Editing an antibody Fv against a bacterial lipoate-protein ligase

An arginine stands out from one of the helices of this site, with a patch of leucine, proline and alanine on one side and a cluster of acidic residues on the other. The target is a bacterial lipoate-protein ligase, possibly just one domain of it, and the binder is an antibody Fv. Every structure and binding verdict here is computed, not measured.

The target sequence is: MHGEYKVPGGKLVVVDLEVKDGLLADVRLSGDFFLEPPEALDDINASLCGLPAESDETSIAAAVARALPSGAELFGFSPEAVAVTVRRALA

The starting Fv is: VH: EVQLQQSGPELVKPGASVKMSCKASGYTFTKYRMHWVKQKPGQGLEWIGYINPKYDYTKYNEKFKGKATLTSDKSSSTAYMELSSLTSEDSAVYYCARIPPPEYWGQGTLVTVSA VL: DIVMTQSPATLSVTPGDRVSLSCRASQSIISFLHWYRQKSHESPRLLIKYAKYLESGIPSRFSGSGSGSDFTLSINSVEPEDVGVYYCQNFVTDTITFGSGTKLEIK

This is the structural model for those sequences.
Amino acid sequence: MHGEYKVPGGKLVVVDLEVKDGLLADVRLSGDFFLEPPEALDDINASLCGLPAESDETSIAAAVARALPSGAELFGFSPEAVAVTVRRALA
Amino acid sequence: EVQLQQSGPELVKPGASVKMSCKASGYTFTKYRMHWVKQKPGQGLEWIGYINPKYDYTKYNEKFKGKATLTSDKSSSTAYMELSSLTSEDSAVYYCARIPPPEYWGQGTLVTVSA
Amino acid sequence: DIVMTQSPATLSVTPGDRVSLSCRASQSIISFLHWYRQKSHESPRLLIKYAKYLESGIPSRFSGSGSGSDFTLSINSVEPEDVGVYYCQNFVTDTITFGSGTKLEIK
């Protein structure tokens, strides 16, 4: 499954994922945004794996936000942008 | 299969320190935080903190700052907790747990602090 | 810190009864709540994740409901094996808070 979201005033966010037994699986976030530290991308992907596919944008954004290491910096996107992108992949 | 194998029971004296282990297998150790939870006999569950093995980043419940120290060894896929300046209030079962789901809990390490 | 309040503290029931256990958060935790059962001398076992979703291998007599700050665990028809202490757990941030627990007993 595939979703894309161009953040107004920001960058492109892309997600590829699967749904297994009603839960998100094999999540791969990408795009032309910046993330510091770059290793935090794996933390975002992991936070989305196992999340119910029925989760609303608020829940998805909160899951992403709590998974980020302290002091992580997101440029051109946000946890909310990831949530929009994930919902688009599931639509 | 995912397993969290904790070190055996400890009988220790007040004022000493104890270090316990939680060996993870069946998954990529650095992809998940390892949480630690205290349970005194006949009482509820109390969150101590977590370590993120990827960064050696830790987060503590304020109540346990200065009491508990969380570390990990990526090469052995093992998380550690050290408790310092032990008192009878530290007598409890201590669990390691991989949270969030799919969740796995270790079997617990019993610590008994006895004069 | 978010305080998790469980009620009742103890619930004595007869096999076959339908029961409900309450968990309230001092602030909204959205649906970032797990329910656990702990049997005597065992590790906690996850029953319900994200307030509503049954964990694999848990009997369908268990269900969860609620969002925001008010949550309920229901057991449709209690069986003797359901004896234990039930904990709710908040994980809306990267810190965790457990409720004080509800002890389920058979009369």

Numbering runs sequentially along each chain, without an antibody numbering scheme. The arginine is target R66. In the starting model, light-chain F32 and F91 lie against it, and heavy-chain R33 hydrogen bonds to its backbone and that of target A67. Heavy-chain CDR-H2 faces the acidic cluster of target E39, D42 and D43, while light-chain CDR-L2 covers target L51, P52 and E54. Each candidate is compared with the baseline, the best design up to that point.

Light-chain F91→L, in CDR-L3, is predicted to hurt binding badly. The phenylalanine rests against target R66, and with leucine the Fv can no longer be placed reliably on the target. A flat aromatic ring is a good partner for arginine, and a branched aliphatic side chain probably cannot stand in for it. The starting design remains the baseline.

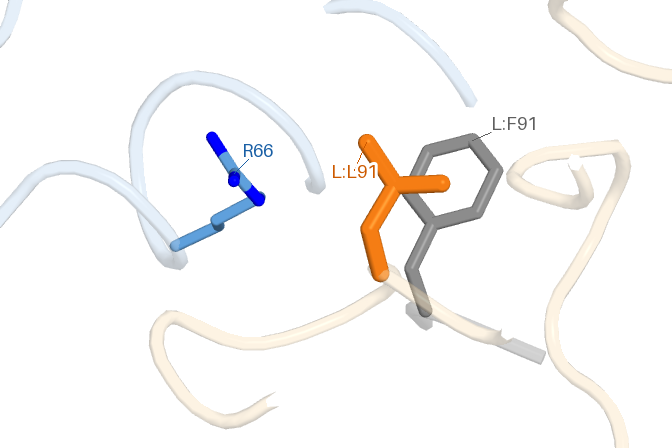
Light-chain F91→L beside target R66, with the old side chain in gray, the new one in orange and target residues in blue. Only one of the repeated predictions is pictured each time, with dashes for its possible hydrogen bonds; the discussion ignores those that don't recur across predictions.

With heavy-chain Y57→L, the modelled grip on the target is much tighter than before. The tyrosine, in CDR-H2, lies against target S70, whereas the leucine settles on the neighboring P69. A proline ring offers a small nonpolar surface, and leucine plausibly fits it better than a long aromatic side chain does. This candidate becomes the baseline.

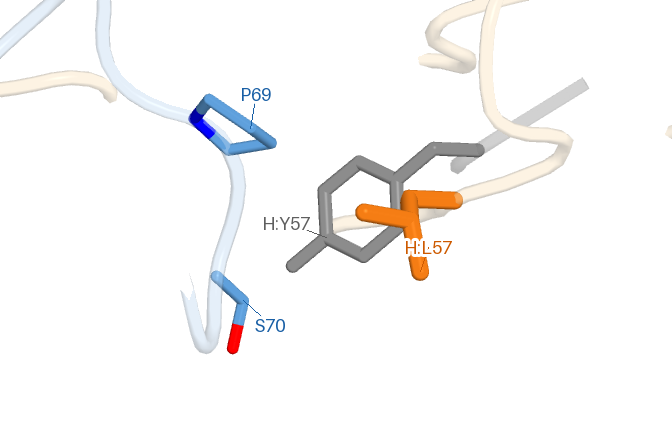
Heavy-chain Y57→L with target P69 and S70.

In the same loop, heavy-chain Y55→A sharply decreases the predicted affinity. The tyrosine hydrogen bonds to target D43 and the backbone of A40, while lying against D43 and P69. Alanine has neither the ring nor the hydroxyl, and the model finds no convincing binding position. Both polar and nonpolar contacts go at once, so I cannot say which matters more. We keep the tyrosine.

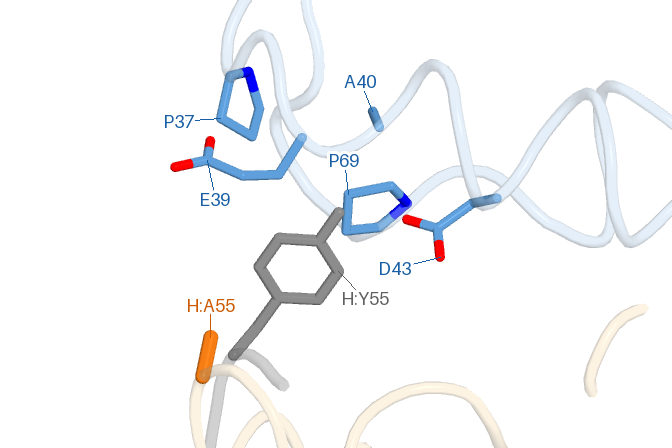
Heavy-chain Y55→A, laid onto the earlier design's pose, with target P37, E39, A40, D43 and P69.

After light-chain F32→T, the computed interaction is severely undermined. In the baseline, this CDR-L1 phenylalanine covers target L51, S59, A62 and A63, a mostly nonpolar surface where small helix side chains leave room for a large ring. Threonine is likely too short and polar to fill that space, and the placement of the Fv becomes uncertain. The edit is dropped.

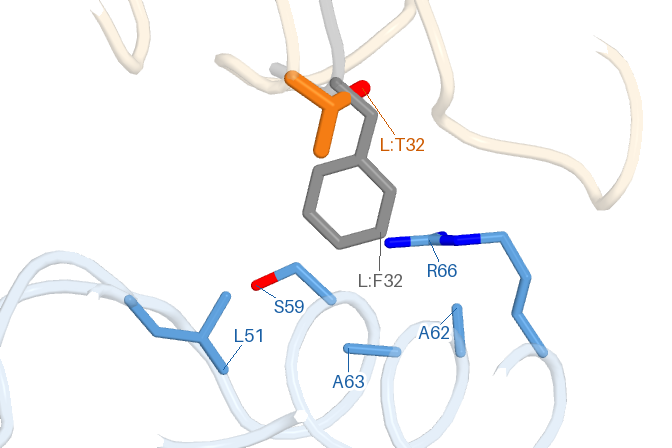
Light-chain F32→T with target L51, S59, A62, A63 and R66.

For light-chain V92→A, the predicted affinity decreases. This CDR-L3 valine only grazes target R66, and the alanine does the same, so the contacts do not explain the loss. The baseline keeps its valine.

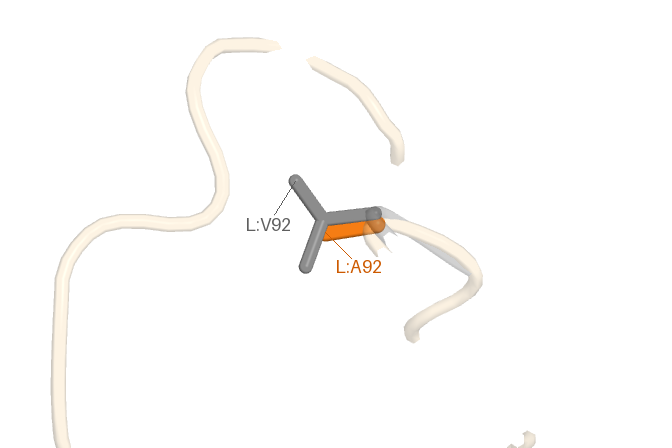
Light-chain V92→A, with no target residue close enough to be drawn.

Heavy-chain K54→A is expected to do serious harm to binding. The CDR-H2 lysine lies along target E39, hydrogen bonds to its backbone and forms a salt bridge with D43 (its partner in the starting model was D42). With alanine, no dependable complex emerges. I read this as the acidic cluster favoring a long, positively charged side chain, and the lysine stays.

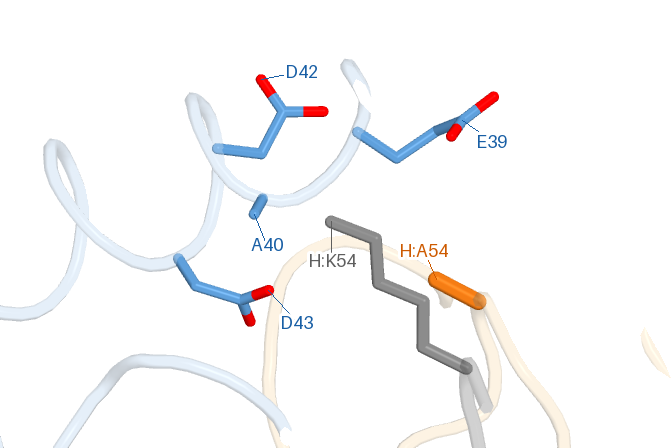
Heavy-chain K54→A with target E39, A40, D42 and D43.

Heavy-chain L57→F gives a looser predicted grip than the baseline. The contact moves from target P69 back to S70, where the original tyrosine sat, and heavy-chain Y55 loses its hydrogen bond to the backbone of target A40. Both aromatics thus go to the serine and both fare worse than leucine, which suggests that the ring, more than tyrosine's hydroxyl, is the poor fit. Leucine is retained.

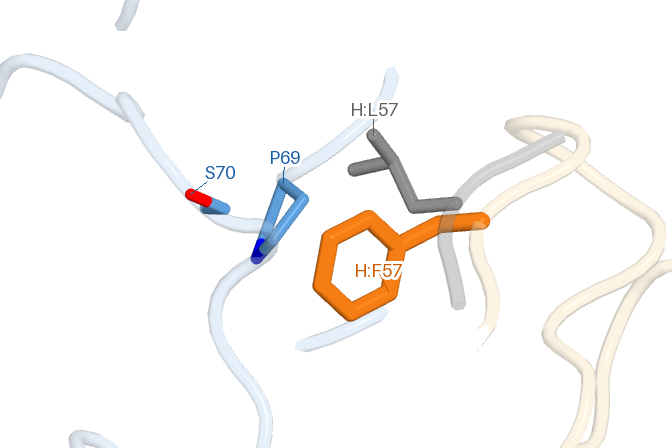
Heavy-chain L57→F with target P69 and S70.

Over in CDR-L2, light-chain Y50→L greatly reduces the computed affinity. The tyrosine lies across target L51 and P52, and the leucine variant has no trustworthy docked position. Being hydrophobic is apparently not enough here. Aromatic rings stack well on proline, and that broad, flat face may be what is missed. The baseline is unchanged.

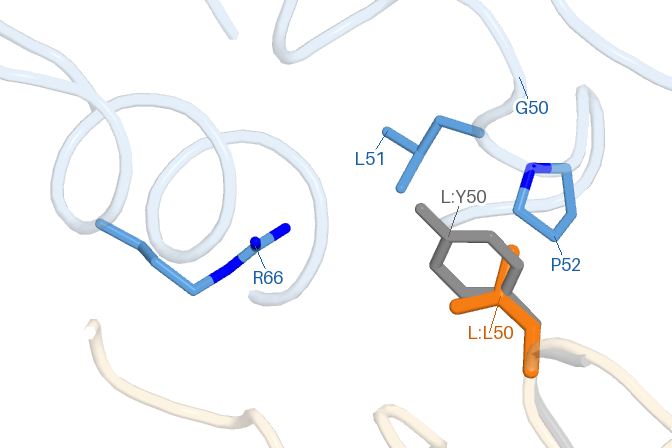
Light-chain Y50→L, laid onto the earlier design's pose, with target G50, L51, P52 and R66.

With light-chain F32→S, the predicted interaction is greatly weakened. The ring that covers target L51, S59, A62 and A63 is gone, and again the model cannot settle on a complex. Serine and threonine tell the same story: a small hydroxyl-bearing side chain seems unable to replace that nonpolar bulk. Phenylalanine stays.

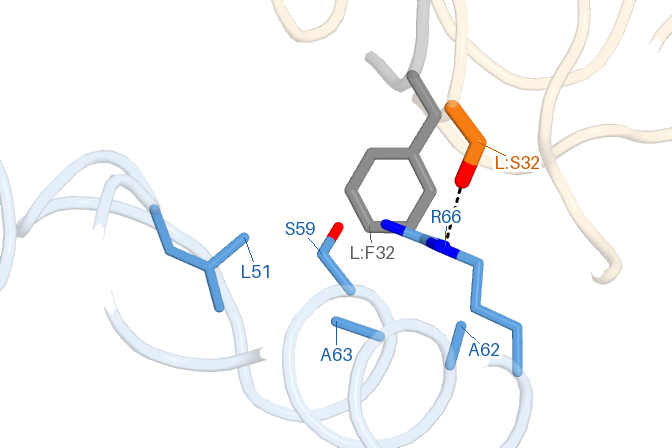
Light-chain F32→S with target L51, S59, A62, A63 and R66.

Next door, light-chain S31→I raises the predicted affinity. The serine makes no consistent contact with the target, but isoleucine reaches target P52 and S59, probably extending the nonpolar patch formed by light-chain F32 and Y50. Heavy-chain R33 also comes close to the like charge of target R66, a possible repulsion that does not cancel the gain. This edit joins heavy-chain Y57→L in the baseline.

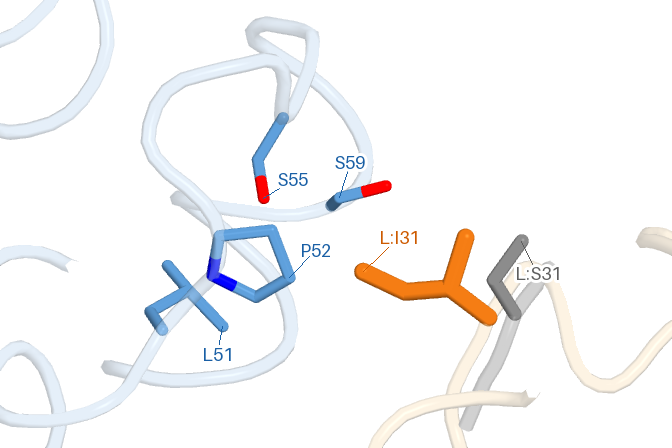
Light-chain S31→I with target L51, P52, S55 and S59.

Light-chain I30→L also seems, in the model, to help binding. The isoleucine touches target S59, while the leucine lies against T58 on the same helix, and the close approach of heavy-chain R33 to target R66 disappears. The two side chains are isomers, so the benefit may come from branching that suits the helix surface, from relief of the charge repulsion, or from both. The edit is carried forward.

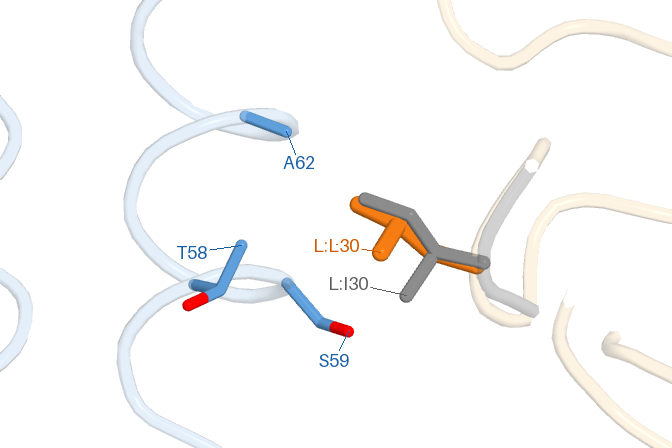
Light-chain I30→L with target T58, S59 and A62.

With light-chain Y50→K, the modelled grip is far looser. The tyrosine's contacts with target L51 and P52 give way to a complex too uncertain to interpret. Lysine brings a charge to a nonpolar surface and, like leucine, has no ring, the latter being the simplest explanation for both results. The tyrosine is kept.

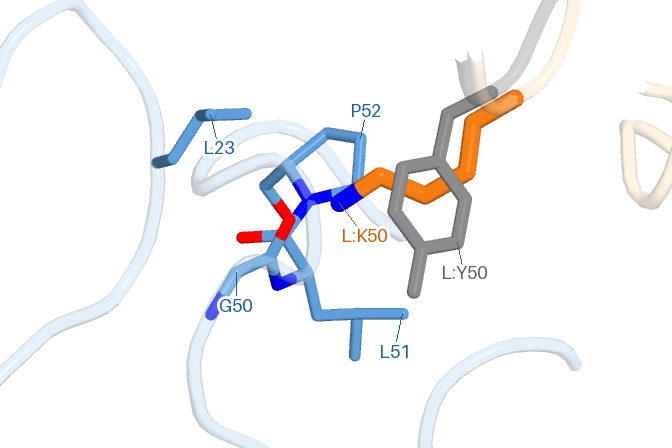
Light-chain Y50→K, laid onto the earlier design's pose, with target L23, G50, L51 and P52.

Heavy-chain Y55→D lowers the Fv's predicted affinity. In this baseline the tyrosine touches target P37, D43 and P69 and hydrogen bonds to D43 and the A40 backbone, whereas aspartate merely brushes P69. Like alanine, it is presumably too short to span the site, and its negative charge is an unlikely partner for the acidic cluster. The edit is not adopted.

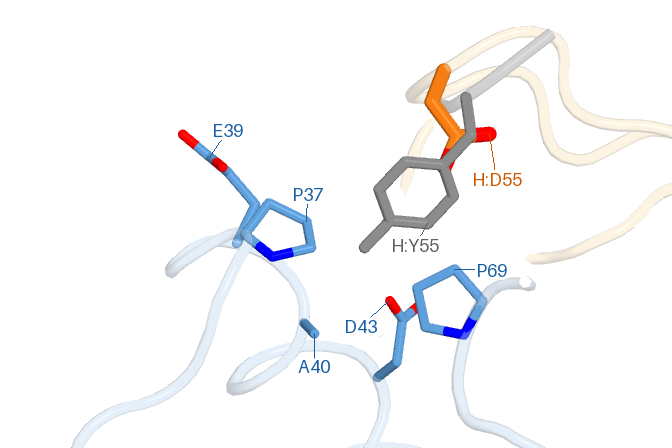
Heavy-chain Y55→D with target P37, E39, A40, D43 and P69.

Tried on the current baseline, light-chain V92→A leaves the computed interaction essentially undisturbed. Valine skims target A62 and R66, and alanine skims only R66. Since the same edit was unfavorable earlier, its effect may depend on the surrounding sequence, though these faint contacts do not show how. With nothing gained, valine stays.

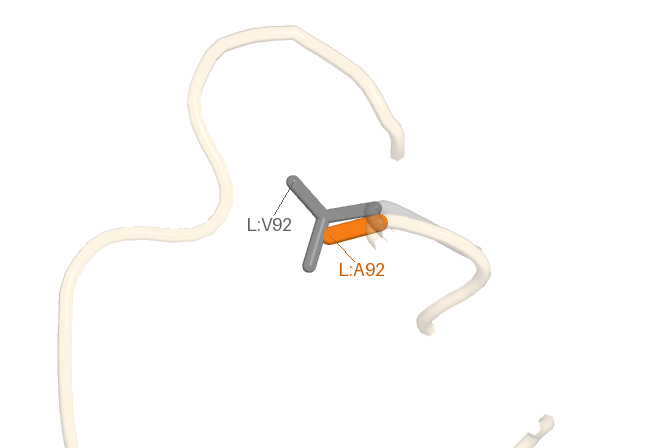
Light-chain V92→A, with no target residue near enough to appear.

For light-chain Y50→W, the predicted affinity is about maintained. Tryptophan preserves the contacts with target L51 and P52 and adds a hydrogen bond to the backbone of G50. Elsewhere, light-chain F32 gains contact with target R66, but heavy-chain R33 again nears that arginine's charge, so gains and costs may offset each other. Set beside leucine and lysine, this points to an aromatic ring as the feature that counts. The baseline keeps tyrosine.

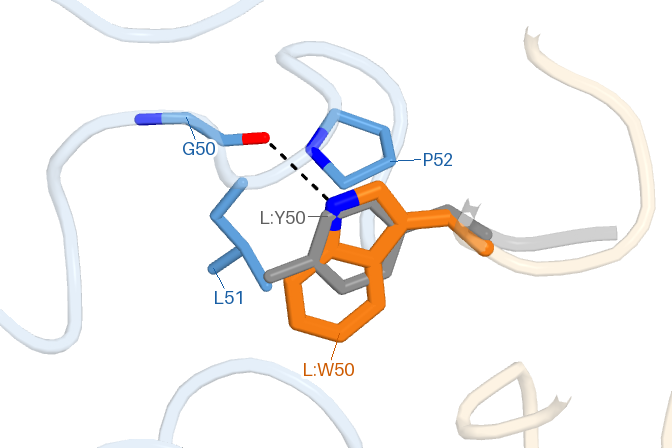
Light-chain Y50→W with target G50, L51 and P52.

The best design overall carries heavy-chain Y57→L and light-chain I30→L/S31→I. It is predicted to bind far better than the starting Fv, and its interface is modelled with confidence.

Its sequence is: VH: EVQLQQSGPELVKPGASVKMSCKASGYTFTKYRMHWVKQKPGQGLEWIGYINPKYDLTKYNEKFKGKATLTSDKSSSTAYMELSSLTSEDSAVYYCARIPPPEYWGQGTLVTVSA VL: DIVMTQSPATLSVTPGDRVSLSCRASQSILIFLHWYRQKSHESPRLLIKYAKYLESGIPSRFSGSGSGSDFTLSINSVEPEDVGVYYCQNFVTDTITFGSGTKLEIK

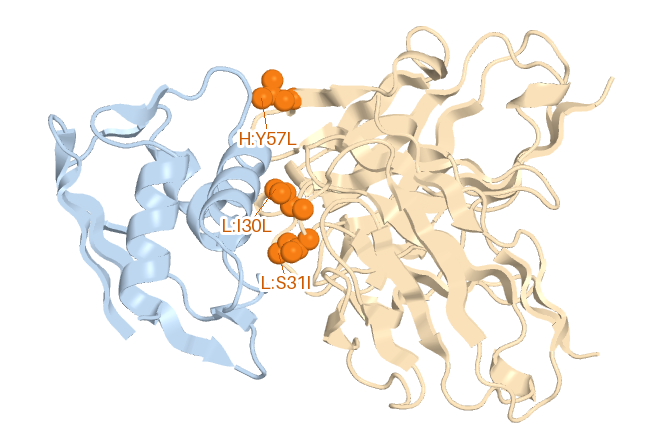
The whole final complex, with the target in pale blue, the binder in pale orange and the side chains that differ from the start as orange spheres.

In this model, target R66 is surrounded by heavy-chain R33 and P100 and by backbone hydrogen bonds from light-chain F91 and T93. Light-chain K52 and Y53 make a salt bridge and a hydrogen bond, respectively, with target E54. Of these residues, only light-chain F91 was tested by an edit.

What the predictions favor for this target is a set of aromatic anchors beside a well-placed positive charge. On the light chain, that means phenylalanine at 32 over target L51, S59, A62 and A63, tyrosine or tryptophan at 50 over L51 and P52, and phenylalanine at 91 beside R66. On the heavy chain, it means lysine at 54 for the acidic cluster and tyrosine at 55 to reach target A40, D43 and P69. Around these, the models prefer aliphatic side chains: isoleucine at light-chain 31, leucine at light-chain 30 and leucine at heavy-chain 57, although the contact of that last residue with target P69 is no longer evident in the final model. They argue against shrinking the anchors, replacing their rings with aliphatic or charged side chains, removing the lysine, or putting an aromatic at heavy-chain 57.